Editing a nanobody against a NUDIX domain-containing protein

Target, a NUDIX domain-containing protein from Marinilabiliaceae (possibly one domain of it): MDGSFNIRVYGLCVREGYILLSDEVFQGIEMTKFPGGGLEYGEGTVACLHREFEEERIGKVRSLTHYYTTDFFQAALFFEKTQLLSIYYLVDVEPRADFPVCNRAQFSLGSGGQQLRWVRLQELRAEDLTFPIDRKVVELLQSDAALLS

Starting nanobody: QVQLQESGGGLVQAGGSLRLSCAASGNTSGILVMGWYRQAPGKERELVASIFRDGSTNYADSVKGRFTISRDNAKNTVYLQMNSLKPEDTAVYYCAAAEGPVDPDGGYYFDEDVYWGQGTQVTVSS

A model of the two together, with the target as the first chain:
Amino acid sequence: MDGSFNIRVYGLCVREGYILLSDEVFQGIEMTKFPGGGLEYGEGTVACLHREFEEERIGKVRSLTHYYTTDFFQAALFFEKTQLLSIYYLVDVEPRADFPVCNRAQFSLGSGGQQLRWVRLQELRAEDLTFPIDRKVVELLQSDAALLS
Amino acid sequence: QVQLQESGGGLVQAGGSLRLSCAASGNTSGILVMGWYRQAPGKERELVASIFRDGSTNYADSVKGRFTISRDNAKNTVYLQMNSLKPEDTAVYYCAAAEGPVDPDGGYYFDEDVYWGQGTQVTVSS
């Protein structure tokens, strides 16, 4: 039996020194992630990010550049033979709405909800993100002198 | 800390049934998923079945239609009903549990936050 891949595509939306975070609630669990989602069969990673940003009402992707792809094996435990591959793009987005600037996570919409917010990139810390792979991406961002300047 | 205690293993003839139980004790309020893995001699540990707090379940293809996972939330206990057992089901069965958060997209791993039981032997004779 061959295993399967769960391929995720996320956007690092940096604008005027701020980066966009997504506060989400799933099955009563609060989490903060970068915006994006799962790759579907029949589309490439660029098309996936465009689709996810439209579905999540984030905005129009004007351009994107590959930033990071996970380079280690990550099992999705408690799922039948599934491994993860996460792909991050730096994204220039035209936002659909004026999302708030807020350092505190926002979970007021409840289960199934998603609330987008801007945080100052220089102040972003790994612990602001829920999952280990996103935290590693924050560490990369914080060591990236070109992005922070 | 969470401790897991399996019971219900044993010797059974092919075509028979067994019911495994796994009781969780300790600080169990954070457990979001429980399940069963098995390991036969010389083989890698593999998922058998899992059940999430919301009741959703996953099964290995090799056991679908024969095994059923269920949970008693009041007792923090999961059960694995194993029917139509085959010699290929012979293995040590391990209860496993993980605390949140769990990425709904399957993007999180629990290696450091997974609790494992000691295992219970299931032997299916032909």

The target site combines exposed hydrophobic residues, including Phe26, Ile29, Leu77, Phe78, Phe79 and Phe131, with charged ones such as Arg8 and Lys33. The nanobody's framework and all three CDRs gather around target Phe78, while CDR3 also reaches across the target's strands. Every structure and effect described here is computed from a model of the interface, not measured.

Numbering is sequential along each chain, without an antibody scheme, and residues belong to the binder unless marked as the target's. Each design is compared with the parent sequence, meaning the best so far.

1. What does Ser50→Tyr/Asp111→Asn do? Prediction: The modelled interface deteriorates, and the starting sequence remains the parent. Ser50 in CDR2 lies against target Phe78 and hydrogen-bonds to its backbone, while Asp111 in CDR3 only grazes target Leu77. Tyrosine may be too bulky beside the target's ring, but the design has no reliable pose and the edits cannot be separated.

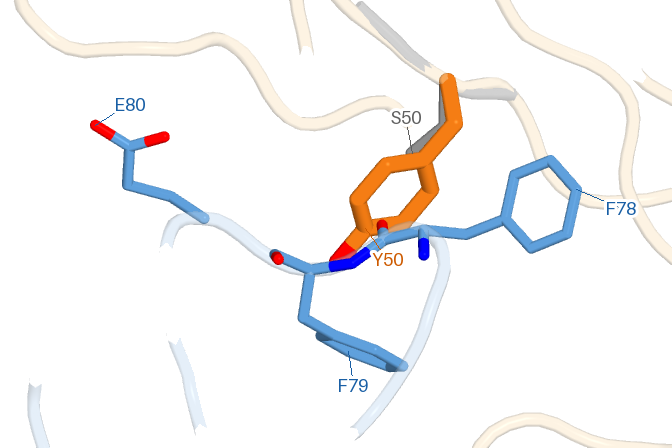
Ser50→Tyr, laid onto the parent's pose near target Phe78, Phe79 and Glu80, with the old side chain gray, the new one orange and target residues blue. Throughout, dashed lines are the polar contacts of just the one model drawn; some don't hold up in repeat predictions, and the text doesn't count them.

2. How does Val102→Thr/Asp103→Thr fare? Prediction: This CDR3 pair is harmless but brings no gain, and is not kept. Asp103 had a salt bridge to target Lys33 and rested on target Phe131, whereas Thr103 meets target Phe26. Position 102 loses its faint contacts, and Pro101 picks up target Ile29. The new packing may offset what is lost.

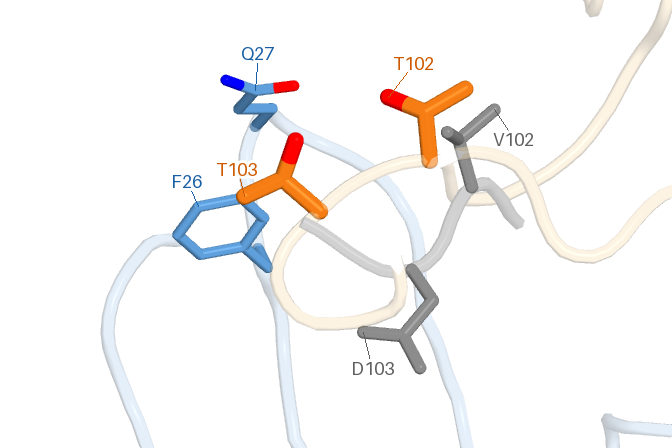
Val102→Thr/Asp103→Thr near target Phe26 and Gln27, with the parent laid onto the new pose.

3. What follows from Gly106→Asp? Prediction: The modelled interface is about as good as before, so glycine stays. The new CDR3 aspartate forms salt bridges with target Arg8 and Lys33, hydrogen-bonds to target Tyr10 and touches target Leu84. However, neighbouring Asp105 loses its hold on target Arg8, suggesting that the adjacent acids compete for one partner.

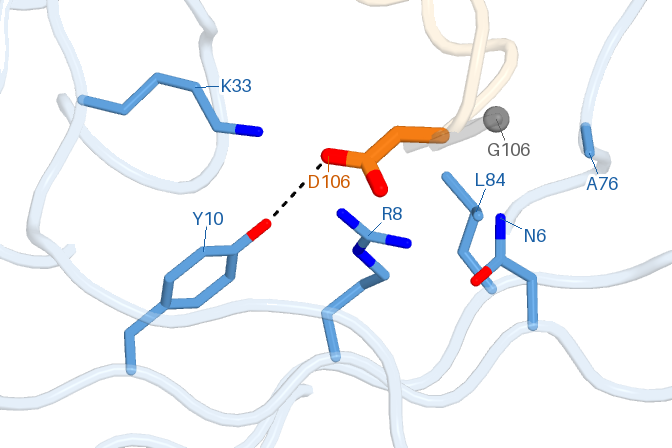
Gly106→Asp among target Asn6, Arg8, Tyr10, Lys33 and Leu84.

4. What is the effect of Tyr108→Glu? Prediction: The edit is helpful and enters the parent sequence. Tyr108 in CDR3 only brushed target residues 75–77 and Leu84. Glutamate lies against target Leu84, Phe131, Pro132 and Ile133, and hydrogen-bonds to the backbone of that isoleucine. A carboxylate suits an exposed backbone amide near the start of a helix, which may explain the gain. The whole pose also shifts, moving Phe52 from target Phe79 to target Ile29.

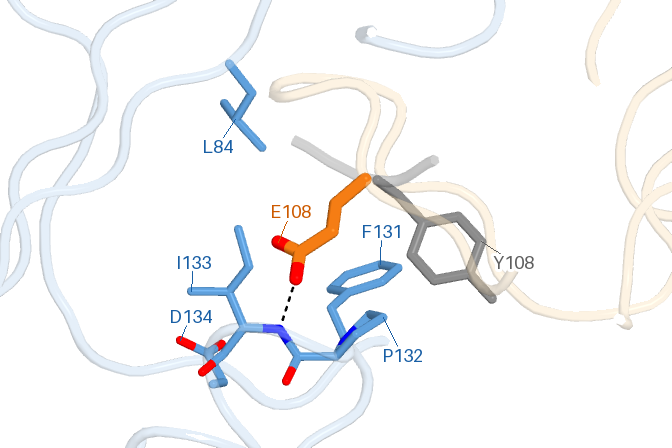
Tyr108→Glu beside target Leu84, Phe131, Pro132, Ile133 and Asp134.

5. What happens with Asp54→Asn? Prediction: It is harmful and is dropped. Aspartate in CDR2 touched target Gln27 and Gly28, while asparagine keeps only the glutamine contact. Val102 also leaves target Phe78. These small differences do not clearly explain the decline.

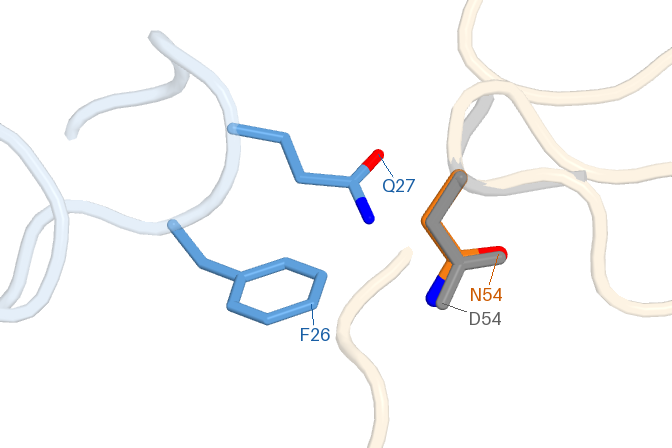
Asp54→Asn near target Phe26 and Gln27, with the parent laid onto the new pose.

6. How does the interface respond to Phe52→Lys/Gly106→Gln? Prediction: It deteriorates sharply, and the parent sequence stands. Phe52 in CDR2 rested on target Gln27 and Ile29, and Gly106 sat lightly near target Asn6 and Arg8. Lysine may be a poor substitute for an aromatic ring against isoleucine, but with no dependable pose and two edits at once, the cause is uncertain.

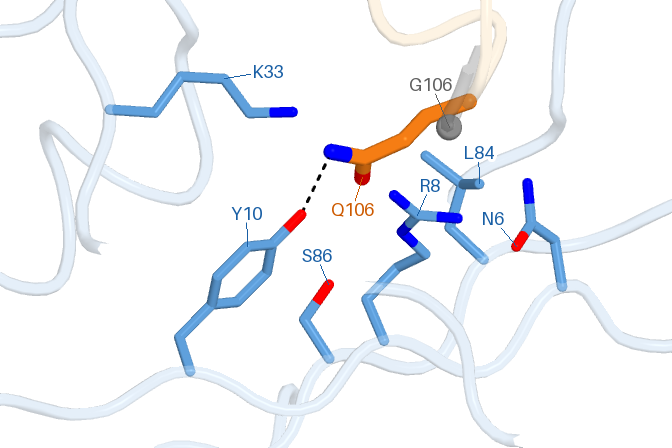
Gly106→Gln among target Asn6, Arg8, Tyr10, Lys33 and Leu84.

7. What about Ala96→Tyr/Glu108→Val? Prediction: The combination is severely damaging and is discarded. Ala96, at the base of CDR3, touches target Phe78, where tyrosine may not fit. Valine cannot reproduce the side-chain hydrogen bond from Glu108 to target Ile133. Either could matter, though the modelled complex is too uncertain to show new contacts.

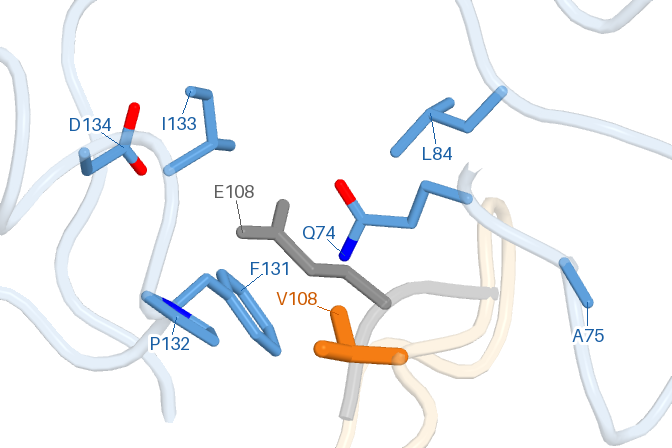
Glu108→Val near target Leu84, Phe131, Pro132 and Ile133.

8. Where does Pro104→Leu lead? Prediction: This edit is very harmful, so proline is retained. In CDR3, Pro104 nestles among target Phe26, Gln27, Ile29 and Met31, and leucine keeps only the phenylalanine contact. Phe52 also slips off target Ile29, and Asp105 off target Phe26. Proline's compact ring probably both fits this patch and shapes the loop, which hydrophobicity alone cannot do.

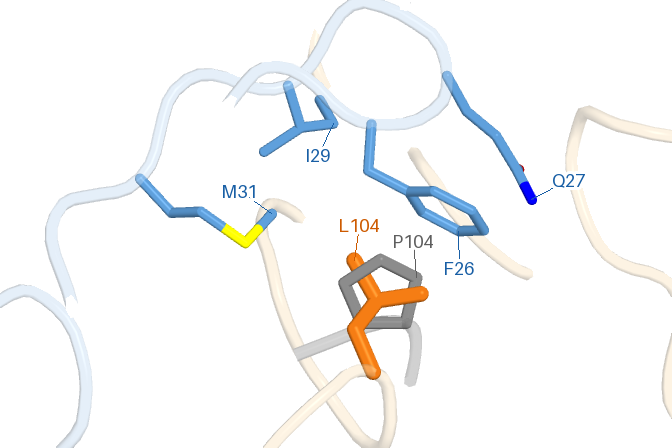
Pro104→Leu with target Phe26, Gln27, Ile29 and Met31.

9. What does Phe52→Leu do? Prediction: The modelled interface deteriorates, and the edit is left behind. Phenylalanine lay against target Gln27 and Ile29, whereas leucine scarcely reaches the former and misses the latter. The position appears to need the reach and broad face of the ring.

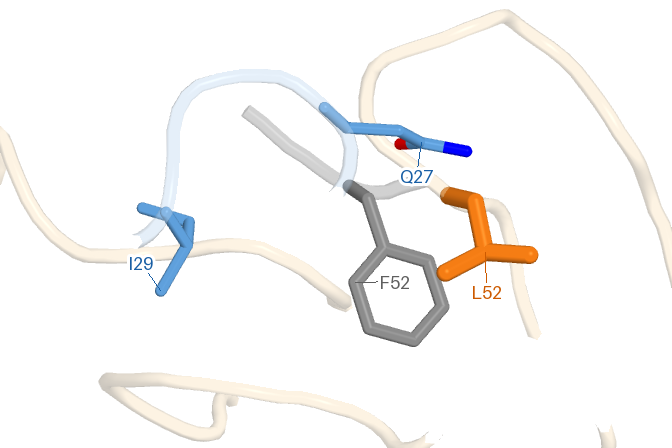
Phe52→Leu beside target Gln27 and Ile29.

10. How does Val33→Ala/Asp105→Arg fare? Prediction: The modelled interface improves greatly, and both edits join the parent sequence. Alanine in CDR1 still touches target Phe78. In CDR3, position 105 trades a salt bridge with target Arg8 for one with target Glu24, keeping its backbone hydrogen bond to target Asn6 and its packing against target Phe26. The new pairing may outweigh the like charge of target Arg8 nearby, or alanine may leave target Phe78 more room. Neither edit is tested alone.

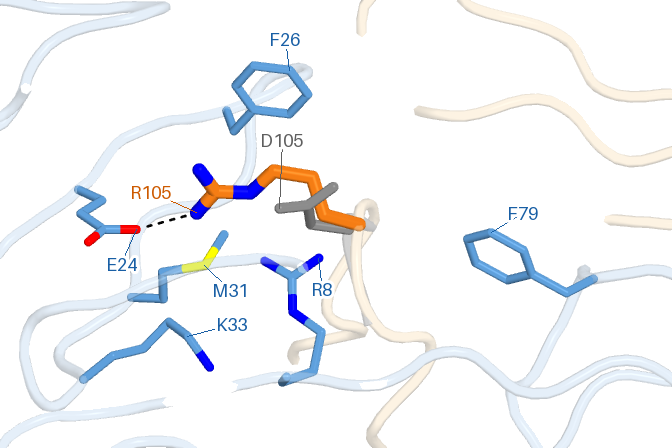
Asp105→Arg among target Arg8, Glu24, Phe26, Met31 and Lys33.

11. What comes of Pro101→Ser? Prediction: It is damaging and is not adopted. This CDR3 proline contacts target Thr130 and Phe131, but serine meets only the latter. A hydrogen bond gained between Ser50 and the backbone of target Phe78 seems not to repay the loss of proline's nonpolar surface or rigidity.

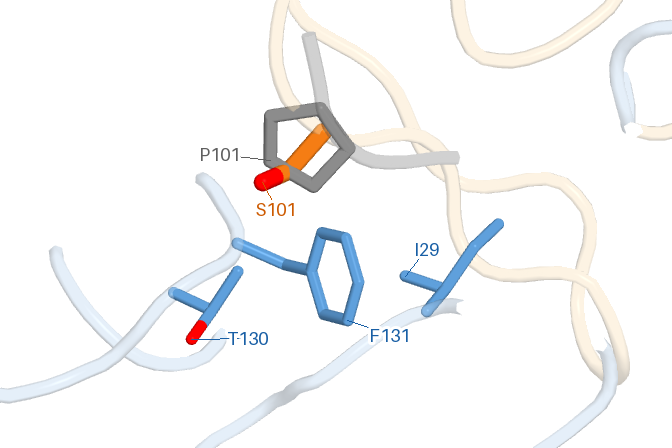
Pro101→Ser near target Ile29, Thr130 and Phe131.

12. What is the effect of Asp54→Ser/Arg105→Pro? Prediction: Together they are strongly harmful, leaving the parent sequence unchanged. Asp54 touched target Gln27, while Arg105 paired with target Glu24 and hydrogen-bonded through its backbone to target Asn6. Proline has neither a charge nor a backbone NH, making it a plausible cause. The binder cannot be placed with confidence, however, and serine may contribute.

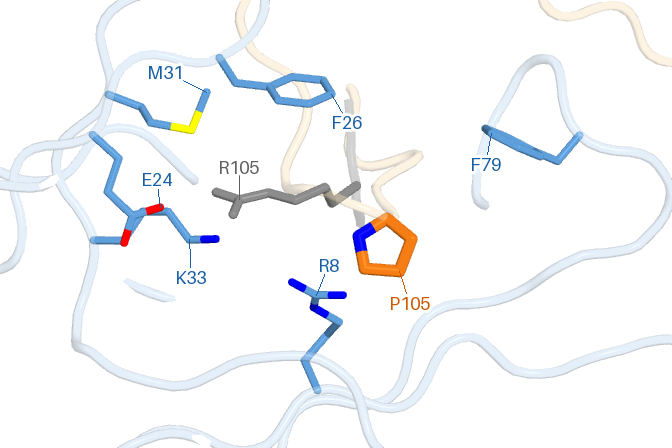
Arg105→Pro among target Arg8, Glu24, Phe26 and Lys33.

13. What happens with Phe52→Thr/Asp103→Trp? Prediction: The modelled interface deteriorates badly, and neither edit is kept. Threonine removes the ring that met target Ile29 and Phe78. Tryptophan removes the salt bridge to target Lys33 and adds bulk near target Phe131. No trustworthy pose emerges, but design 2 tolerated losing that bridge, so the missing ring or crowding seems a likelier cause.

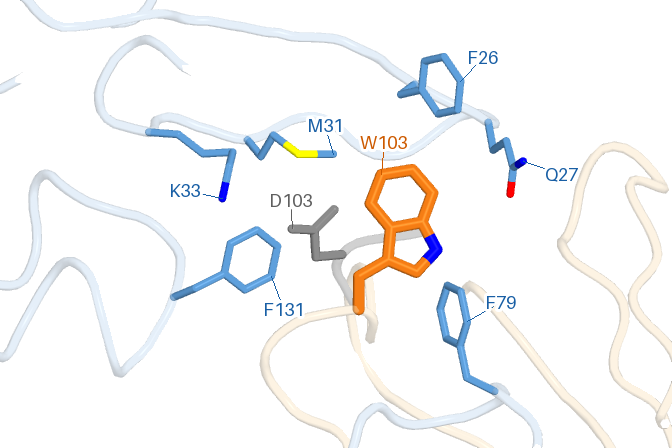
Asp103→Trp, laid onto the parent's pose near target Phe26, Met31, Lys33 and Phe131.

14. What follows from Gly106→Asp/Phe110→Asp? Prediction: The pair is advantageous and is carried forward. In place of glycine's slight contacts, Asp106 forms a salt bridge with target Arg8, touches target Leu84 and takes over from Arg105 the backbone hydrogen bond to target Asn6. Further along CDR3, Phe110 lay against target Phe131, Pro132 and Arg135, while Asp110 keeps the proline contact and forms a salt bridge with the arginine. Glu108 replaces Asp103 as the partner of target Lys33, loses its bond to target Ile133 and nears the like charge of target Asp134. Asp106 made no difference in design 3, so the gain may come from Asp110, or from Asp106 no longer competing with an acid at 105.

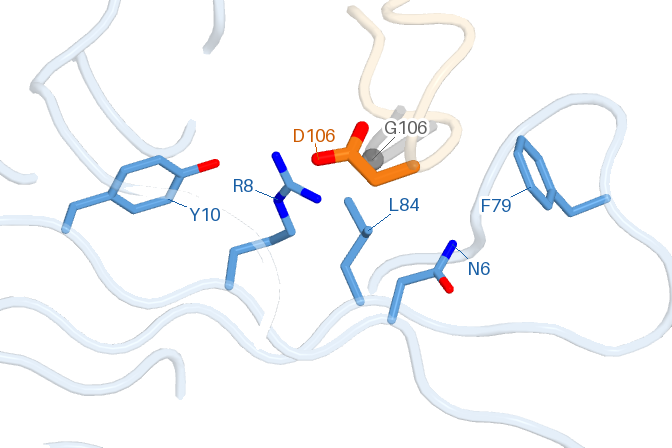
Gly106→Asp with target Asn6, Arg8, Tyr10, Phe79 and Leu84.

15. How does the interface respond to Tyr109→Leu/Val114→Met? Prediction: It deteriorates greatly, and both CDR3 edits are dropped. Tyr109 rested on target Leu77, which Val114 only skimmed. Both replacements contact target Leu77 and Phe78, but Phe52 loses target Ile29 and Val102 loses target Leu77. Extra packing around this target loop may come at the expense of the fit elsewhere.

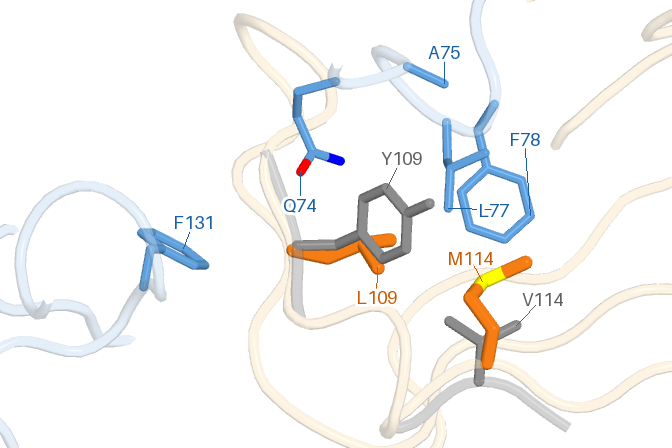
Tyr109→Leu/Val114→Met near target Gln74, Leu77, Phe78 and Phe131.

16. What does Asp54→Leu do? Prediction: It is tolerated without clear benefit, so the parent sequence keeps aspartate. Leucine holds the contact with target Gln27 and adds target Gly28, while Ser50 gains a hydrogen bond to the backbone of target Phe78. A negative charge thus seems unnecessary here, and its loss alone is unlikely to explain design 5.

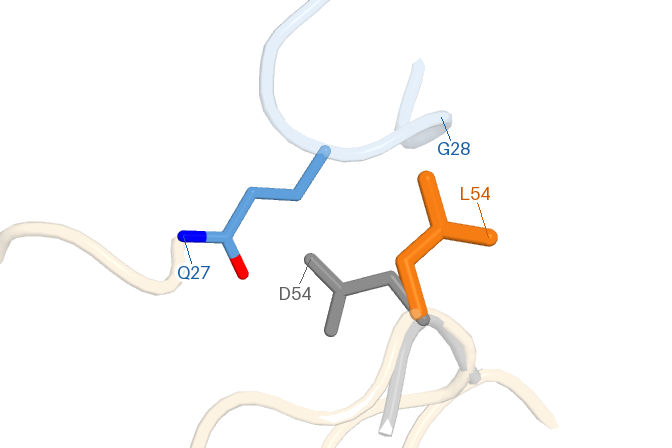
Asp54→Leu beside target Gln27 and Gly28.

17. What about Leu32→His/Val102→Thr? Prediction: The design is harmful and is set aside. Histidine in CDR1 meets target Ile29 as leucine did, but threonine gives up valine's packing against target Leu77 for glancing contacts. Phe52 also loses target Ile29. More polar side chains may suit these hydrophobic partners poorly, although Thr102 was tolerated in design 2, before position 102 packed closely.

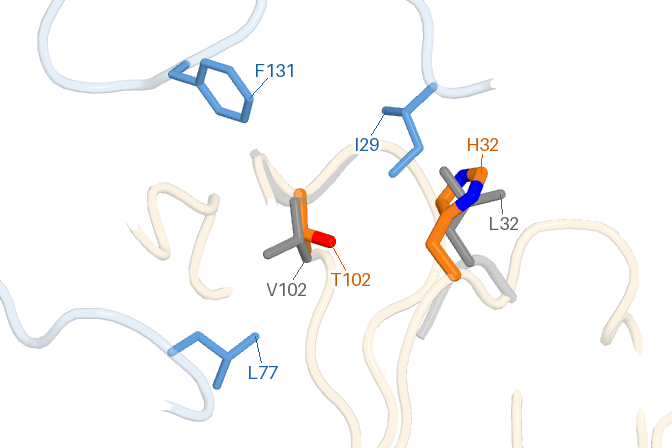
Leu32→His/Val102→Thr near target Ile29, Leu77 and Phe131.

18. Where does Gly35→Ser lead? Prediction: The edit is highly damaging, and glycine stays. Gly35 in CDR1 hardly touched target Phe78. Serine presses against that ring, while Tyr37 stops packing against it, Leu47 loses target Glu80 and Phe52 loses target Ile29. The space left by glycine probably forms part of the pocket, so even a small side chain can unseat the ring.

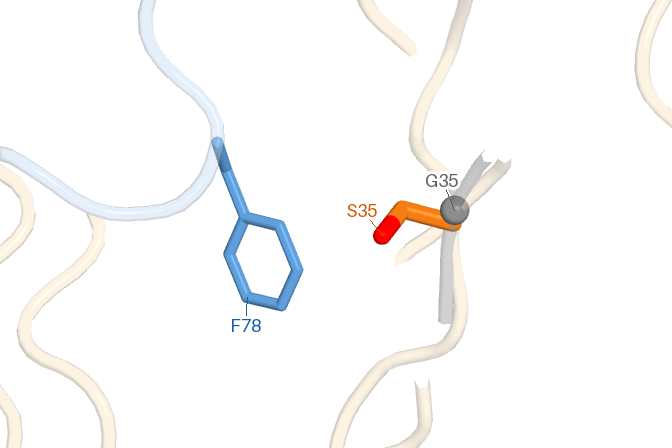
Gly35→Ser beside target Phe78.

The best design overall is design 14, which carries Val33→Ala/Asp105→Arg/Gly106→Asp/Tyr108→Glu/Phe110→Asp. Its interface is confidently modelled and is predicted to be far better than the starting one.

Final sequence: QVQLQESGGGLVQAGGSLRLSCAASGNTSGILAMGWYRQAPGKERELVASIFRDGSTNYADSVKGRFTISRDNAKNTVYLQMNSLKPEDTAVYYCAAAEGPVDPRDGEYDDEDVYWGQGTQVTVSS

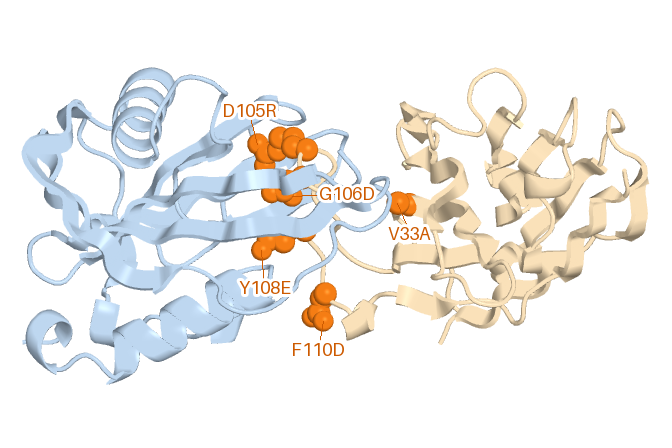
The whole final complex, with the target pale blue, the binder pale orange and side chains that differ from the start as orange spheres.

What does this target want from a binder? The predictions favor a roomy pocket for target Phe78, with small residues at 33, 35, 50 and 96, walls formed by Tyr37 and Leu47, and hydrogen bonds from Tyr37 and Asn58 to the target backbone. They also favor an aromatic ring at 52 against target Ile29, and prolines at 101 and 104 against target Phe131 and Phe26 respectively. Val102 and Tyr109 cover target Leu77, though neither is edited alone.

Along CDR3, the predictions favor charges matched to local partners: Arg105 with target Glu24, Asp106 with target Arg8, Glu108 with target Lys33 and Asp110 with target Arg135. Only Glu108 shows a benefit on its own. Position 54 accepts aspartate or leucine, though asparagine fares worse. The changes to avoid, by these predictions, are adding bulk around target Phe78, shrinking Phe52 and replacing either CDR3 proline.